The target is an ATP synthase F1 complex delta/epsilon subunit N-terminal domain-containing protein from Kiritimatiellales.

Target sequence: MAKLLRVKLITPQEVAFDGTAVAVTIPAETGEMQVYQGHIPVLARIIKGIIRIENSKTFVVCFQADEGFFRVTPDEVSLLVDQVTPMSSGRS

Starting minibinder: MSEAERELLEDVRRLRRHLEFMLKNEVESMLDALASIFYSVLASSDPEFRKSDEVRELAEMVLEVLEKQYEKTGDERFKRIYEKIKKLMQ

Modelled complex:
């Protein structure tokens, strides 16, 4: 069974996402990265791009995001971005 | 001021906006993430950067919040981050 990440995405205006995921794709300043449960700790900047949050039931939630930061631990992903807009199509 | 220091100052300003939202809206579950990110910004900066008014002001806000969170929850992560930030700001 796949292990889950706890994921929170916030801006200075809202909590845009609070839930779980099997994978998160982040537009990090060093390049796009994909995170699964058990990833080594990371603290880095987010550049403008698409955040993808993937549920194990082929459920994908996407956000167009502005600049910010993220923190990864083995079980959690925290994303702090200036602004987000939900995208109408969740499939890549 | 160098381009790298300018970027770090923008990071501090961004973190302040997030902290203000978290406090106003009681989003306490993200405070250890914010504090960890702030520590990383401080740790990658020169001591001179840490003497600026904007950095010192945010540090005071973060340290106060971490102390209150430790008192509330007993979660050692808040105490550990508090001590790390406090040491860098001395």
């Amino acid at each position: 069974m796949a292990k889950l990440l706890r994921v929170k995405l916030i801006t200075p205006q809202e909590v845009a996402f609070d839930g779980t995921a099997v994978a998160v794709t982040i537009p990090a300043e060093t390049g796009e990265m994909q995170v699964y449960q058990g990833h080594i700790p990371v603290l880095a900047r987010i550049i403008k791009g698409i955040i993808r949050i993937e549920n194990s039931k082929t459920f994908v939630v996407c956000f167009q995001a502005d600049e910010g930061f993220f923190r990864v631990t083995p079980d959690e992903v925290s994303l702090l971005v200036d602004q987000v807009t939900p995208m109408s199509s969740g499939r890549s | 001021m160098s381009e790298a220091e300018r970027e770090l100052l923008e990071d501090v300003r961004r973190l302040r906006r997030h902290l203000e939202f978290m406090l106003k809206n009681e989003v306490e579950s993200m405070l250890d993430a914010l504090a960890s990110i702030f520590y990383s910004v401080l740790a990658s900066s020169d001591p001179e950067f840490r003497k600026s008014d904007e950095v010192r002001e945010l540090a005071e806000m973060v340290l106060e919040v971490l102390e209150k969170q430790y008192e509330k929850t007993g979660d050692e992560r808040f105490k550990r981050i508090y001590e790390k930030i406090k040491k860098l700001m001395q």

All structures and binding changes here are computer predictions, not laboratory measurements.

The first mutant combines p.Arg17Tyr and p.Asp32Asn. The binder's Arg17 rests on target Pro12 and forms a salt bridge with target Asp82, while its Asp32 pairs with target Arg71. Predicted affinity falls sharply. Tyr17 still reaches Pro12 and Asn32 hydrogen-bonds to Arg71, but both salt bridges are gone, a likely cause. The starting sequence remains the working design.

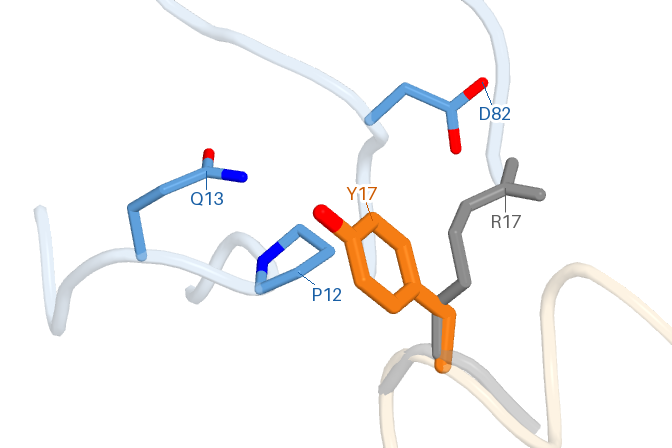
The p.Arg17Tyr site near Pro12, Gln13 and Asp82, with the old side chain gray, the new one orange and target residues blue. Only one of the repeated predictions is pictured each time, with dashes for its possible hydrogen bonds; the text counts only contacts that most of the models share.

Next come p.His18Glu and p.Arg77Gln. His18 nestles among target Ile10, Thr11, Pro12, Leu80 and Val81, and Arg77 lies near the like-charged target Arg71. The pair is computed to be highly unfavorable. Gln77 makes no lasting contact. Glu18 hydrogen-bonds to Val81's backbone but loses Ile10 and brings a negative charge close to target Asp82, probably a poor fit for this largely nonpolar patch.

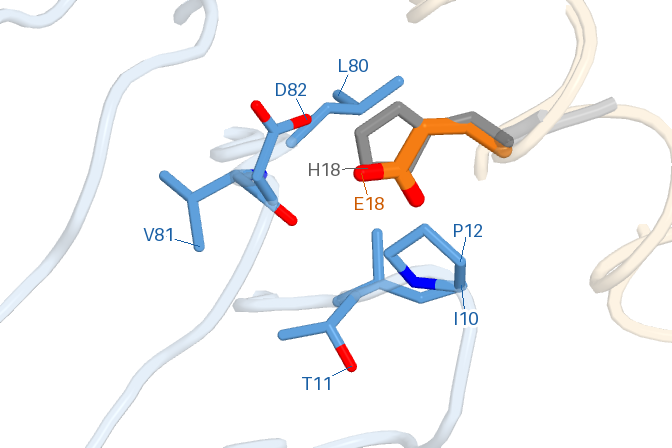
The p.His18Glu site with target Ile10, Thr11, Pro12, Leu80, Val81 and Asp82.

With p.Phe21Met and p.Ile37Lys, two hydrophobic residues change: Phe21 covers target Pro12, Gln13 and Glu14, and Ile37 touches target Phe69 and Leu80. Predicted affinity drops steeply, and the binder cannot be placed reliably. Losing a ring and burying a charge are both plausible causes.

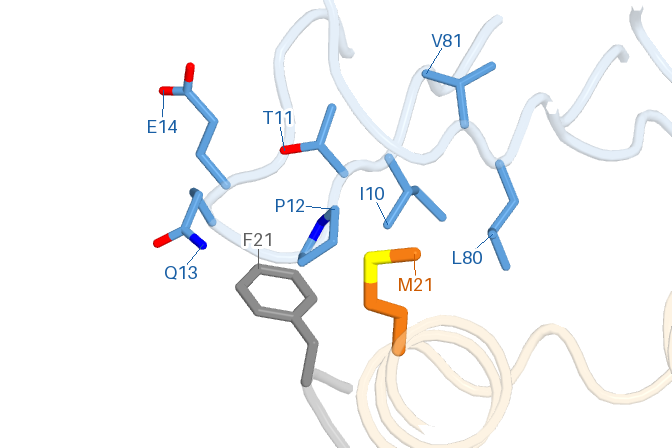
The p.Phe21Met site with target Pro12, Gln13, Glu14 and their neighbors.

The substitutions p.Glu7Asp and p.Asp11Glu preserve charge. Glu7 grazes target Arg45, while Asp11 forms a salt bridge with it and touches target Phe69. The mutant is predicted to diminish binding greatly. Asp7 loses touch, but Glu11 keeps both partners, so the contacts leave the size of the loss unexplained.

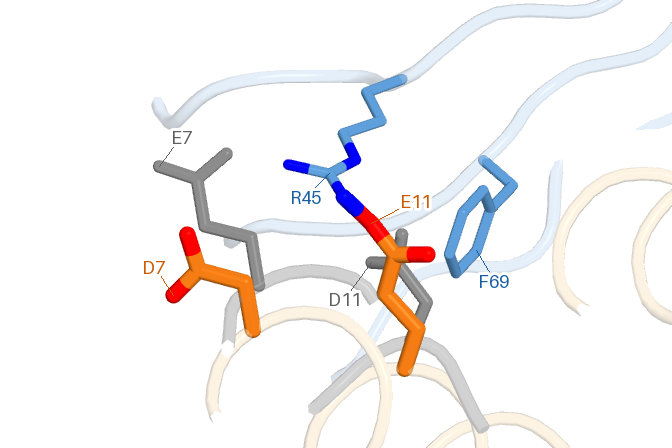
The p.Asp11Glu and p.Glu7Asp sites with target Arg45 and Phe69.

Another mutant pairs p.Phe21Leu, on the target's Pro12 to Glu14 stretch, with p.Ser29Tyr, where serine brushes target Lys8. Predicted affinity decreases sharply. The binder shifts, Leu21 reaches only Pro12, Tyr29 skims target Val15, and binder Arg17 loses its salt bridge. Leucine may cover too little surface to hold helix 1 in place.

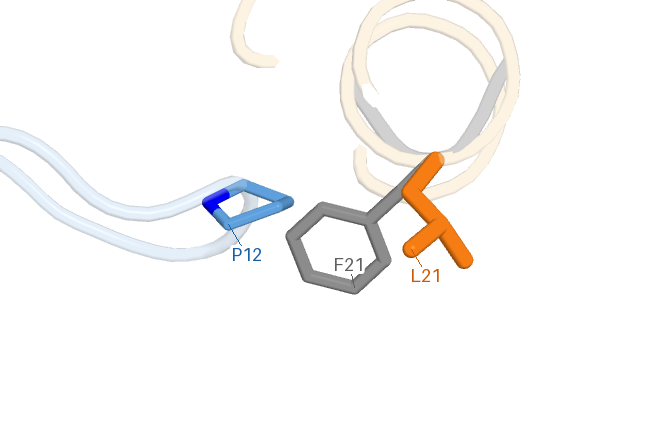
The p.Phe21Leu site at target Pro12, with the old binder overlaid on the new pose.

In helix 2, p.Leu34Phe replaces a leucine touching target Leu80, and p.Phe38Met replaces a residue with no steady target contact. Predicted affinity rises, and this becomes the working design. Phe34 stays against Leu80, Met38 remains off the interface, and binder Ile37 adds target Leu43 and Phe70. Moving the aromatic bulk by one helical turn may seat the helix better, though neither substitution is tested alone.

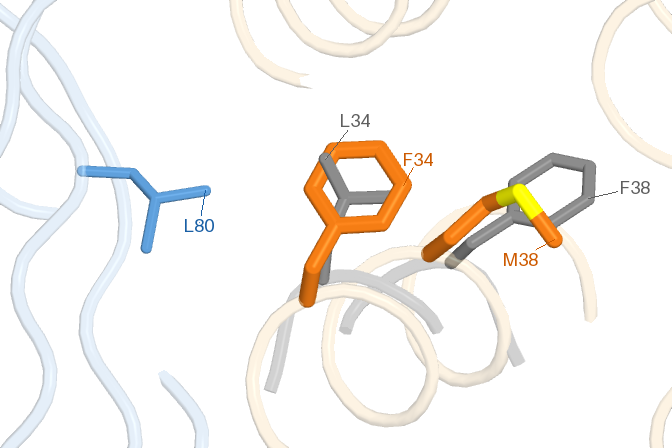
The p.Leu34Phe and p.Phe38Met sites with target Leu80.

On this background, p.His18Glu is joined by p.Arg77Tyr. His18 contacts target Thr11, Pro12, Leu80 and Val81, and Arg77 now pairs with target Glu76. The combination is computed to be strongly unfavorable. No dependable pose emerges, consistent with an acid being unwelcome at position 18, although the tyrosine could contribute.

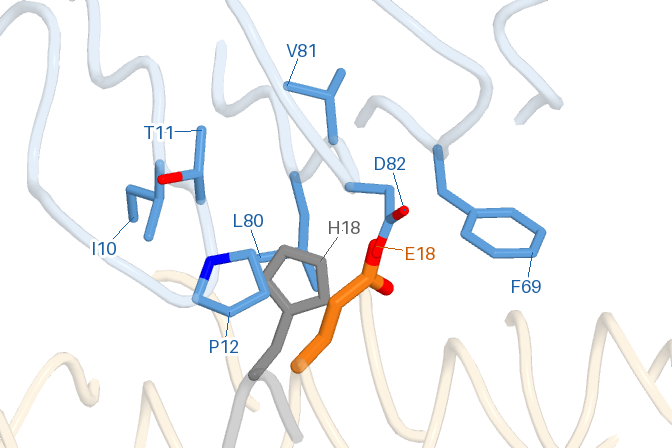
The p.His18Glu site with target Thr11, Pro12, Leu80, Val81, Asp82 and their neighbors.

The pair p.Glu7Leu and p.Arg77Ala removes a glancing contact with target Arg45 and the salt bridge to target Glu76. Predicted affinity is essentially unchanged, and the working design stays. Neither new residue holds on to the target, so both contacts seem dispensable. This also points to Glu18 as the main problem in the mutants containing it.

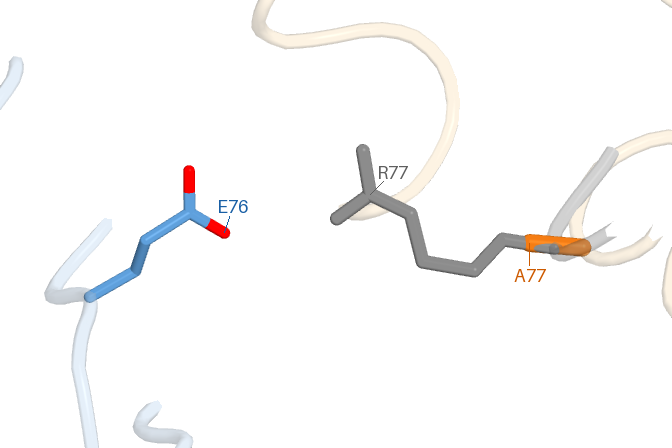
The p.Arg77Ala site with target Glu76.

Now p.Arg14Lys accompanies p.Phe21Leu. Arg14 lies against target Phe69 and bridges target Glu67 and Asp82, despite the nearby target Arg45. Phe21 by now spans target Ile10 and Pro12 through Val15. Predicted affinity falls a long way. In a shifted pose, Lys14 keeps only Glu67 and Leu21 only Pro12. Both replacements lack a broad, flat group, which probably lets the originals engage several partners.

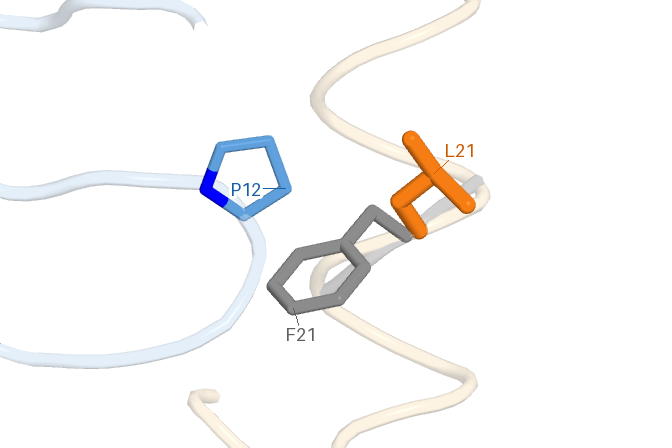
The p.Phe21Leu site at target Pro12, with the old binder superimposed on the new pose.

The following mutant carries p.Asp32Tyr and p.Ile37Glu. Asp32 pairs with target Arg71, and Ile37 sits among target Leu43, Phe69, Phe70, Arg71 and Leu80. Together they are predicted to diminish binding severely. The binder's placement becomes uncertain, plausibly because a salt bridge disappears while a charge enters a greasy site.

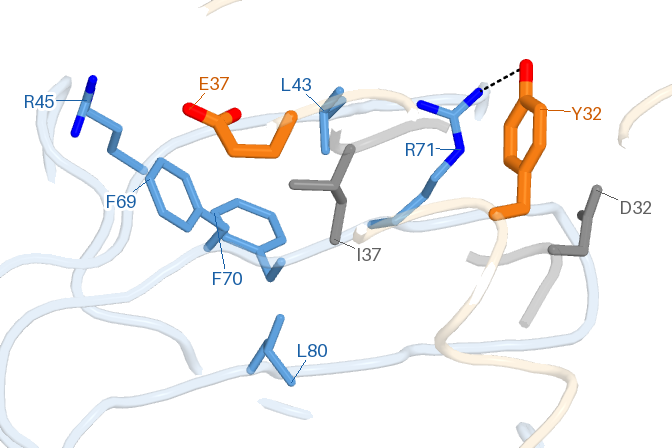
The p.Ile37Glu and p.Asp32Tyr sites with target Leu43, Phe69, Phe70, Arg71 and Leu80.

With p.His18Phe and p.Ser45Glu, the histidine against target Thr11, Pro12, Leu80 and Val81 changes alongside a loop serine that makes no steady contact. The pair is predicted to boost binding and is carried forward into the working design. Phe18 keeps all four partners and adds target Ile10, while Glu45 stays clear. A nonpolar ring likely suits this patch better than polar histidine, although the loop substitution may also help.

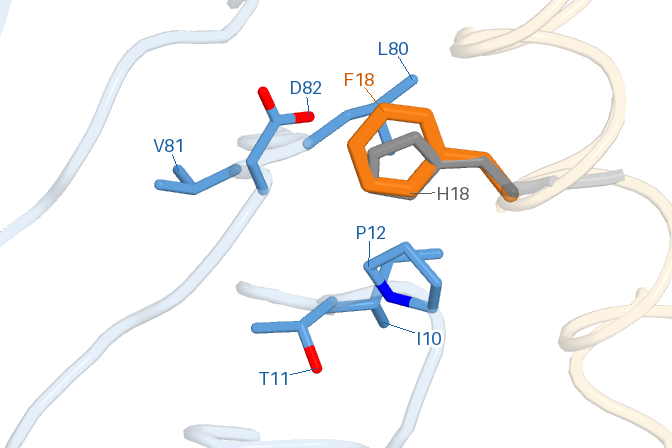
The p.His18Phe site with target Ile10, Thr11, Pro12, Leu80, Val81 and Asp82.

Next are p.Met30Ser and p.Ile37Met. Met30 lies across target Lys8, Ile10 and Ser78, and Ile37 occupies the site around target Phe69 and Leu80. Predicted affinity decreases markedly. Ser30 only skims its partners, and binder Phe18 loses Ile10. Met37 keeps every contact and adds Ser78, so the hydrophobic cover lost at position 30 is the more visible suspect.

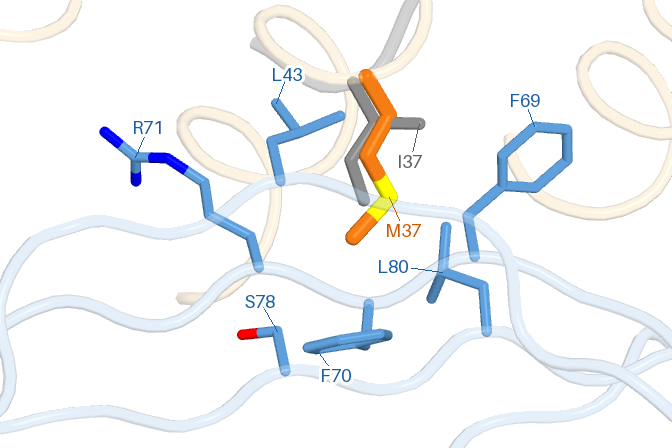
The p.Ile37Met site with target Leu43, Phe69, Phe70, Arg71, Ser78 and Leu80.

The same p.Ile37Met is then combined with p.Asp11Asn, at the aspartate touching target Arg45 and Phe69. This is computed to be very unfavorable. Asn11 retains Phe69 but cannot form the salt bridge, and binder Phe18 again loses target Ile10. The missing charge may matter, but flexible methionine, common to both mutants, may also fit less well than branched isoleucine.

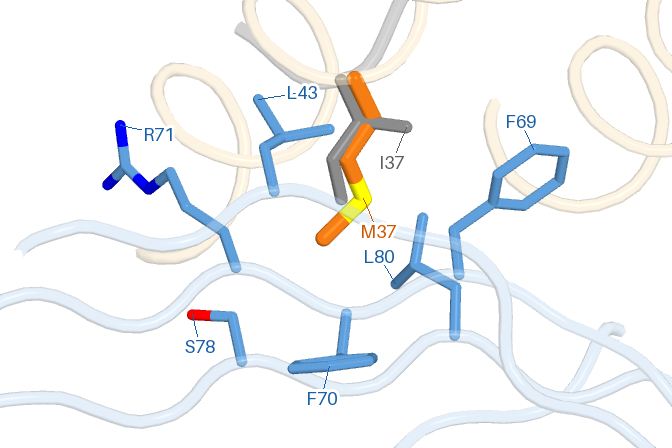
The p.Ile37Met site among target Leu43, Phe69, Phe70, Arg71, Ser78 and Leu80.

In the mutant with p.Met22Phe and p.Ile81Leu, the original Met22 touches target Ile10, while binder Ile81 is off the interface. Predicted affinity falls substantially. Neither new residue makes steady contact, binder Phe18 loses Ile10, and binder Ile37 loses target Leu43. The rigid ring may crowd its neighbors, or the leucine may disturb the binder's own packing.

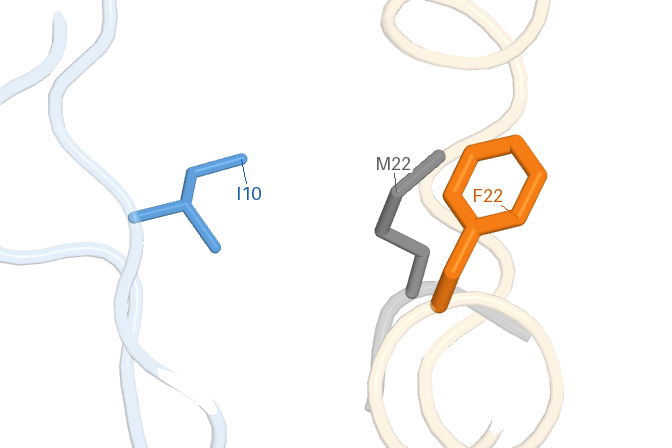
The p.Met22Phe site with target Ile10.

The substitutions p.Arg14His and p.Val41Met alter two residues flanking target Phe69, the arginine also pairing with target Glu67 and Asp82. Predicted affinity decreases greatly. Both replacements still touch Phe69, but His14 trades the salt bridges for a hydrogen bond to Asp82. Histidine is probably too short and too weakly charged for this role.

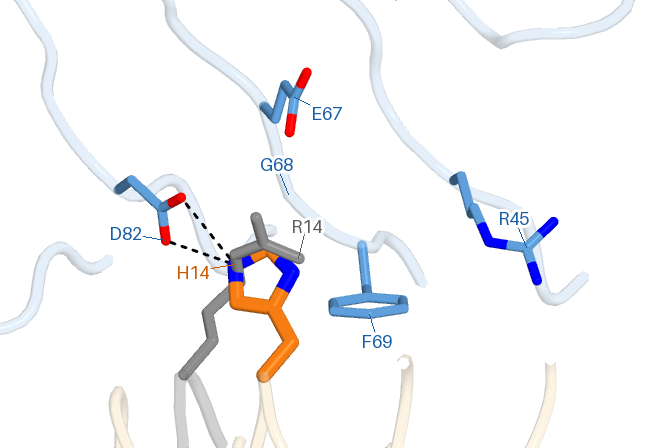
The p.Arg14His site with target Arg45, Glu67, Gly68, Phe69 and Asp82.

Then p.Ala33Trp and p.Ser36Met enlarge two small residues: Ala33 touches target Arg71, and Ser36 brushes it and target Leu43. The result is computed to be deeply unfavorable. Trp33 adds target Ser78 and Met36 remains marginal, but binder Asp32 loses its salt bridge to Arg71 and binder Ile37 loses target Phe70. The extra bulk may disrupt the close fit of helix 2.

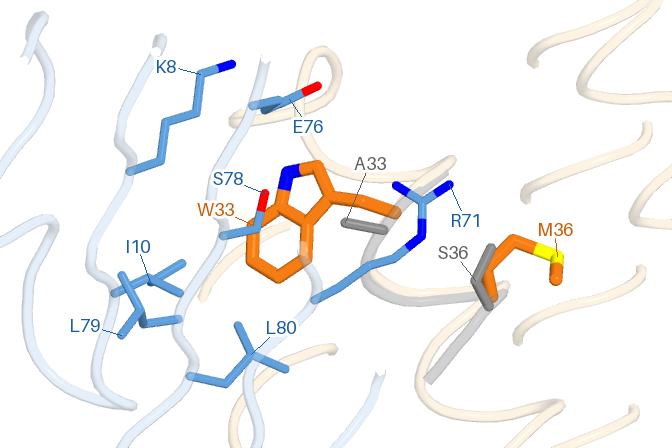
The p.Ala33Trp and p.Ser36Met sites with target Arg71, Ser78 and surrounding strand residues.

Another mutant joins p.Ile37Lys, amid target Leu43, Phe69 and Leu80, to p.Arg77Phe, where arginine now only grazes target Glu76. Predicted affinity plunges, and no reliable pose is found. Since position 77 tolerated alanine, the buried lysine is the likelier cause.

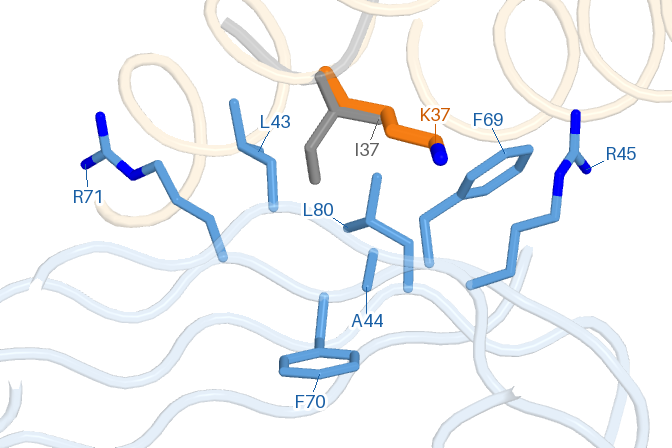
The p.Ile37Lys site, overlaid on the earlier pose, with target Leu43, Phe69, Phe70, Arg71 and Leu80.

With p.Arg14Tyr and p.Met30Ile, the binder changes its link to target Glu67 and Asp82 and its cover over target Lys8, Ile10 and Ser78. The pair is predicted to diminish binding drastically. The pose is too uncertain to read, but tyrosine cannot form salt bridges, and isoleucine lacks methionine's reach.

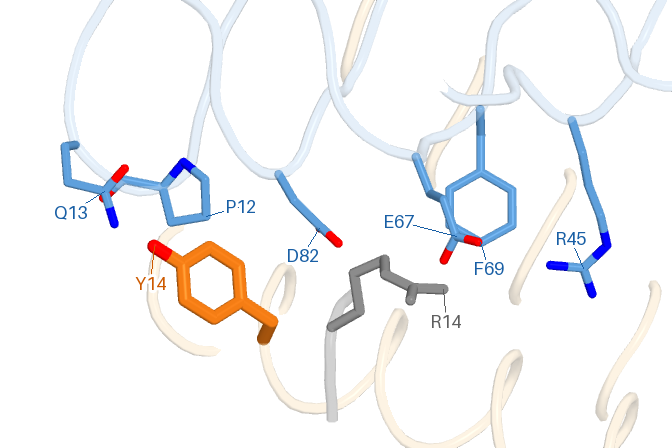
The p.Arg14Tyr site, overlaid on the earlier pose, with target Arg45, Glu67, Phe69 and Asp82.

The combination of p.Arg14Lys and p.Phe21Met revisits the arginine between target Glu67 and Asp82 and the ring over the target's Pro12 loop. Predicted affinity falls steeply. Lys14 holds Glu67 and target Phe69 but not Asp82, and Met21 reaches only Pro12. Matching charge or hydrophobicity seems insufficient without the original shapes.

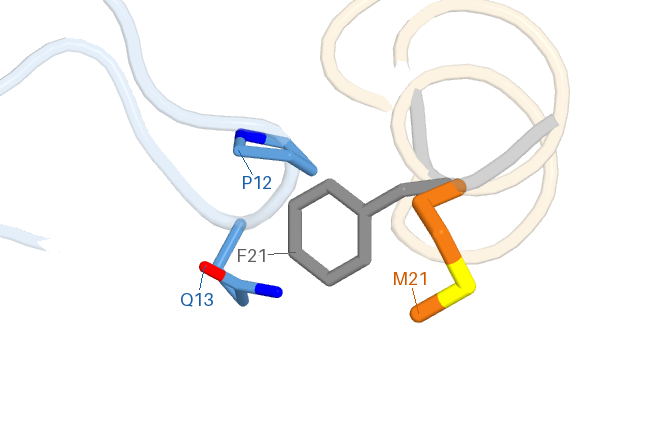
The p.Phe21Met site with target Pro12 and Gln13, the old binder overlaid on the new pose.

The best design overall carries p.His18Phe, p.Leu34Phe, p.Phe38Met and p.Ser45Glu, with higher predicted affinity than the start and a confidently modelled interface.

Final sequence: MSEAERELLEDVRRLRRFLEFMLKNEVESMLDAFASIMYSVLASEDPEFRKSDEVRELAEMVLEVLEKQYEKTGDERFKRIYEKIKKLMQ

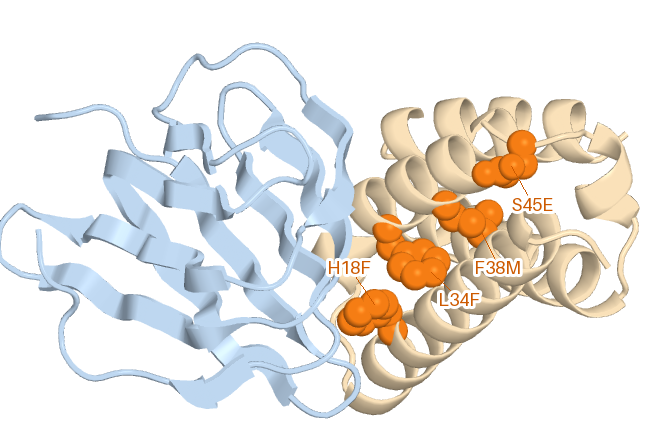
The final complex, with the target pale blue, the binder pale orange and the substituted side chains as orange spheres.

The predictions favor a binder that covers this target's exposed strands with hydrophobic side chains and pairs with the charges around them. Helix 1 does best with phenylalanines at 18 and 21, over target Ile10, Pro12 and their neighbors, and with methionine kept at 22. Helix 2 offers Met30 to target Ile10 and Ser78, Phe34 to target Leu80, and Ile37 to the site around target Leu43 and Phe69. At the rim, the favored binder residues are Arg14 for target Glu67 and Asp82, Asp11 for target Arg45, and Asp32 for target Arg71.

The models argue against charges at binder positions 18 and 37, smaller side chains at 21 and 30, added bulk at 33 and 36, and even conservative replacements for Arg14. Positions 7 and 77 appear to contribute little. Because every mutant carries two substitutions, these preferences are inferences, firmest where a pattern recurs.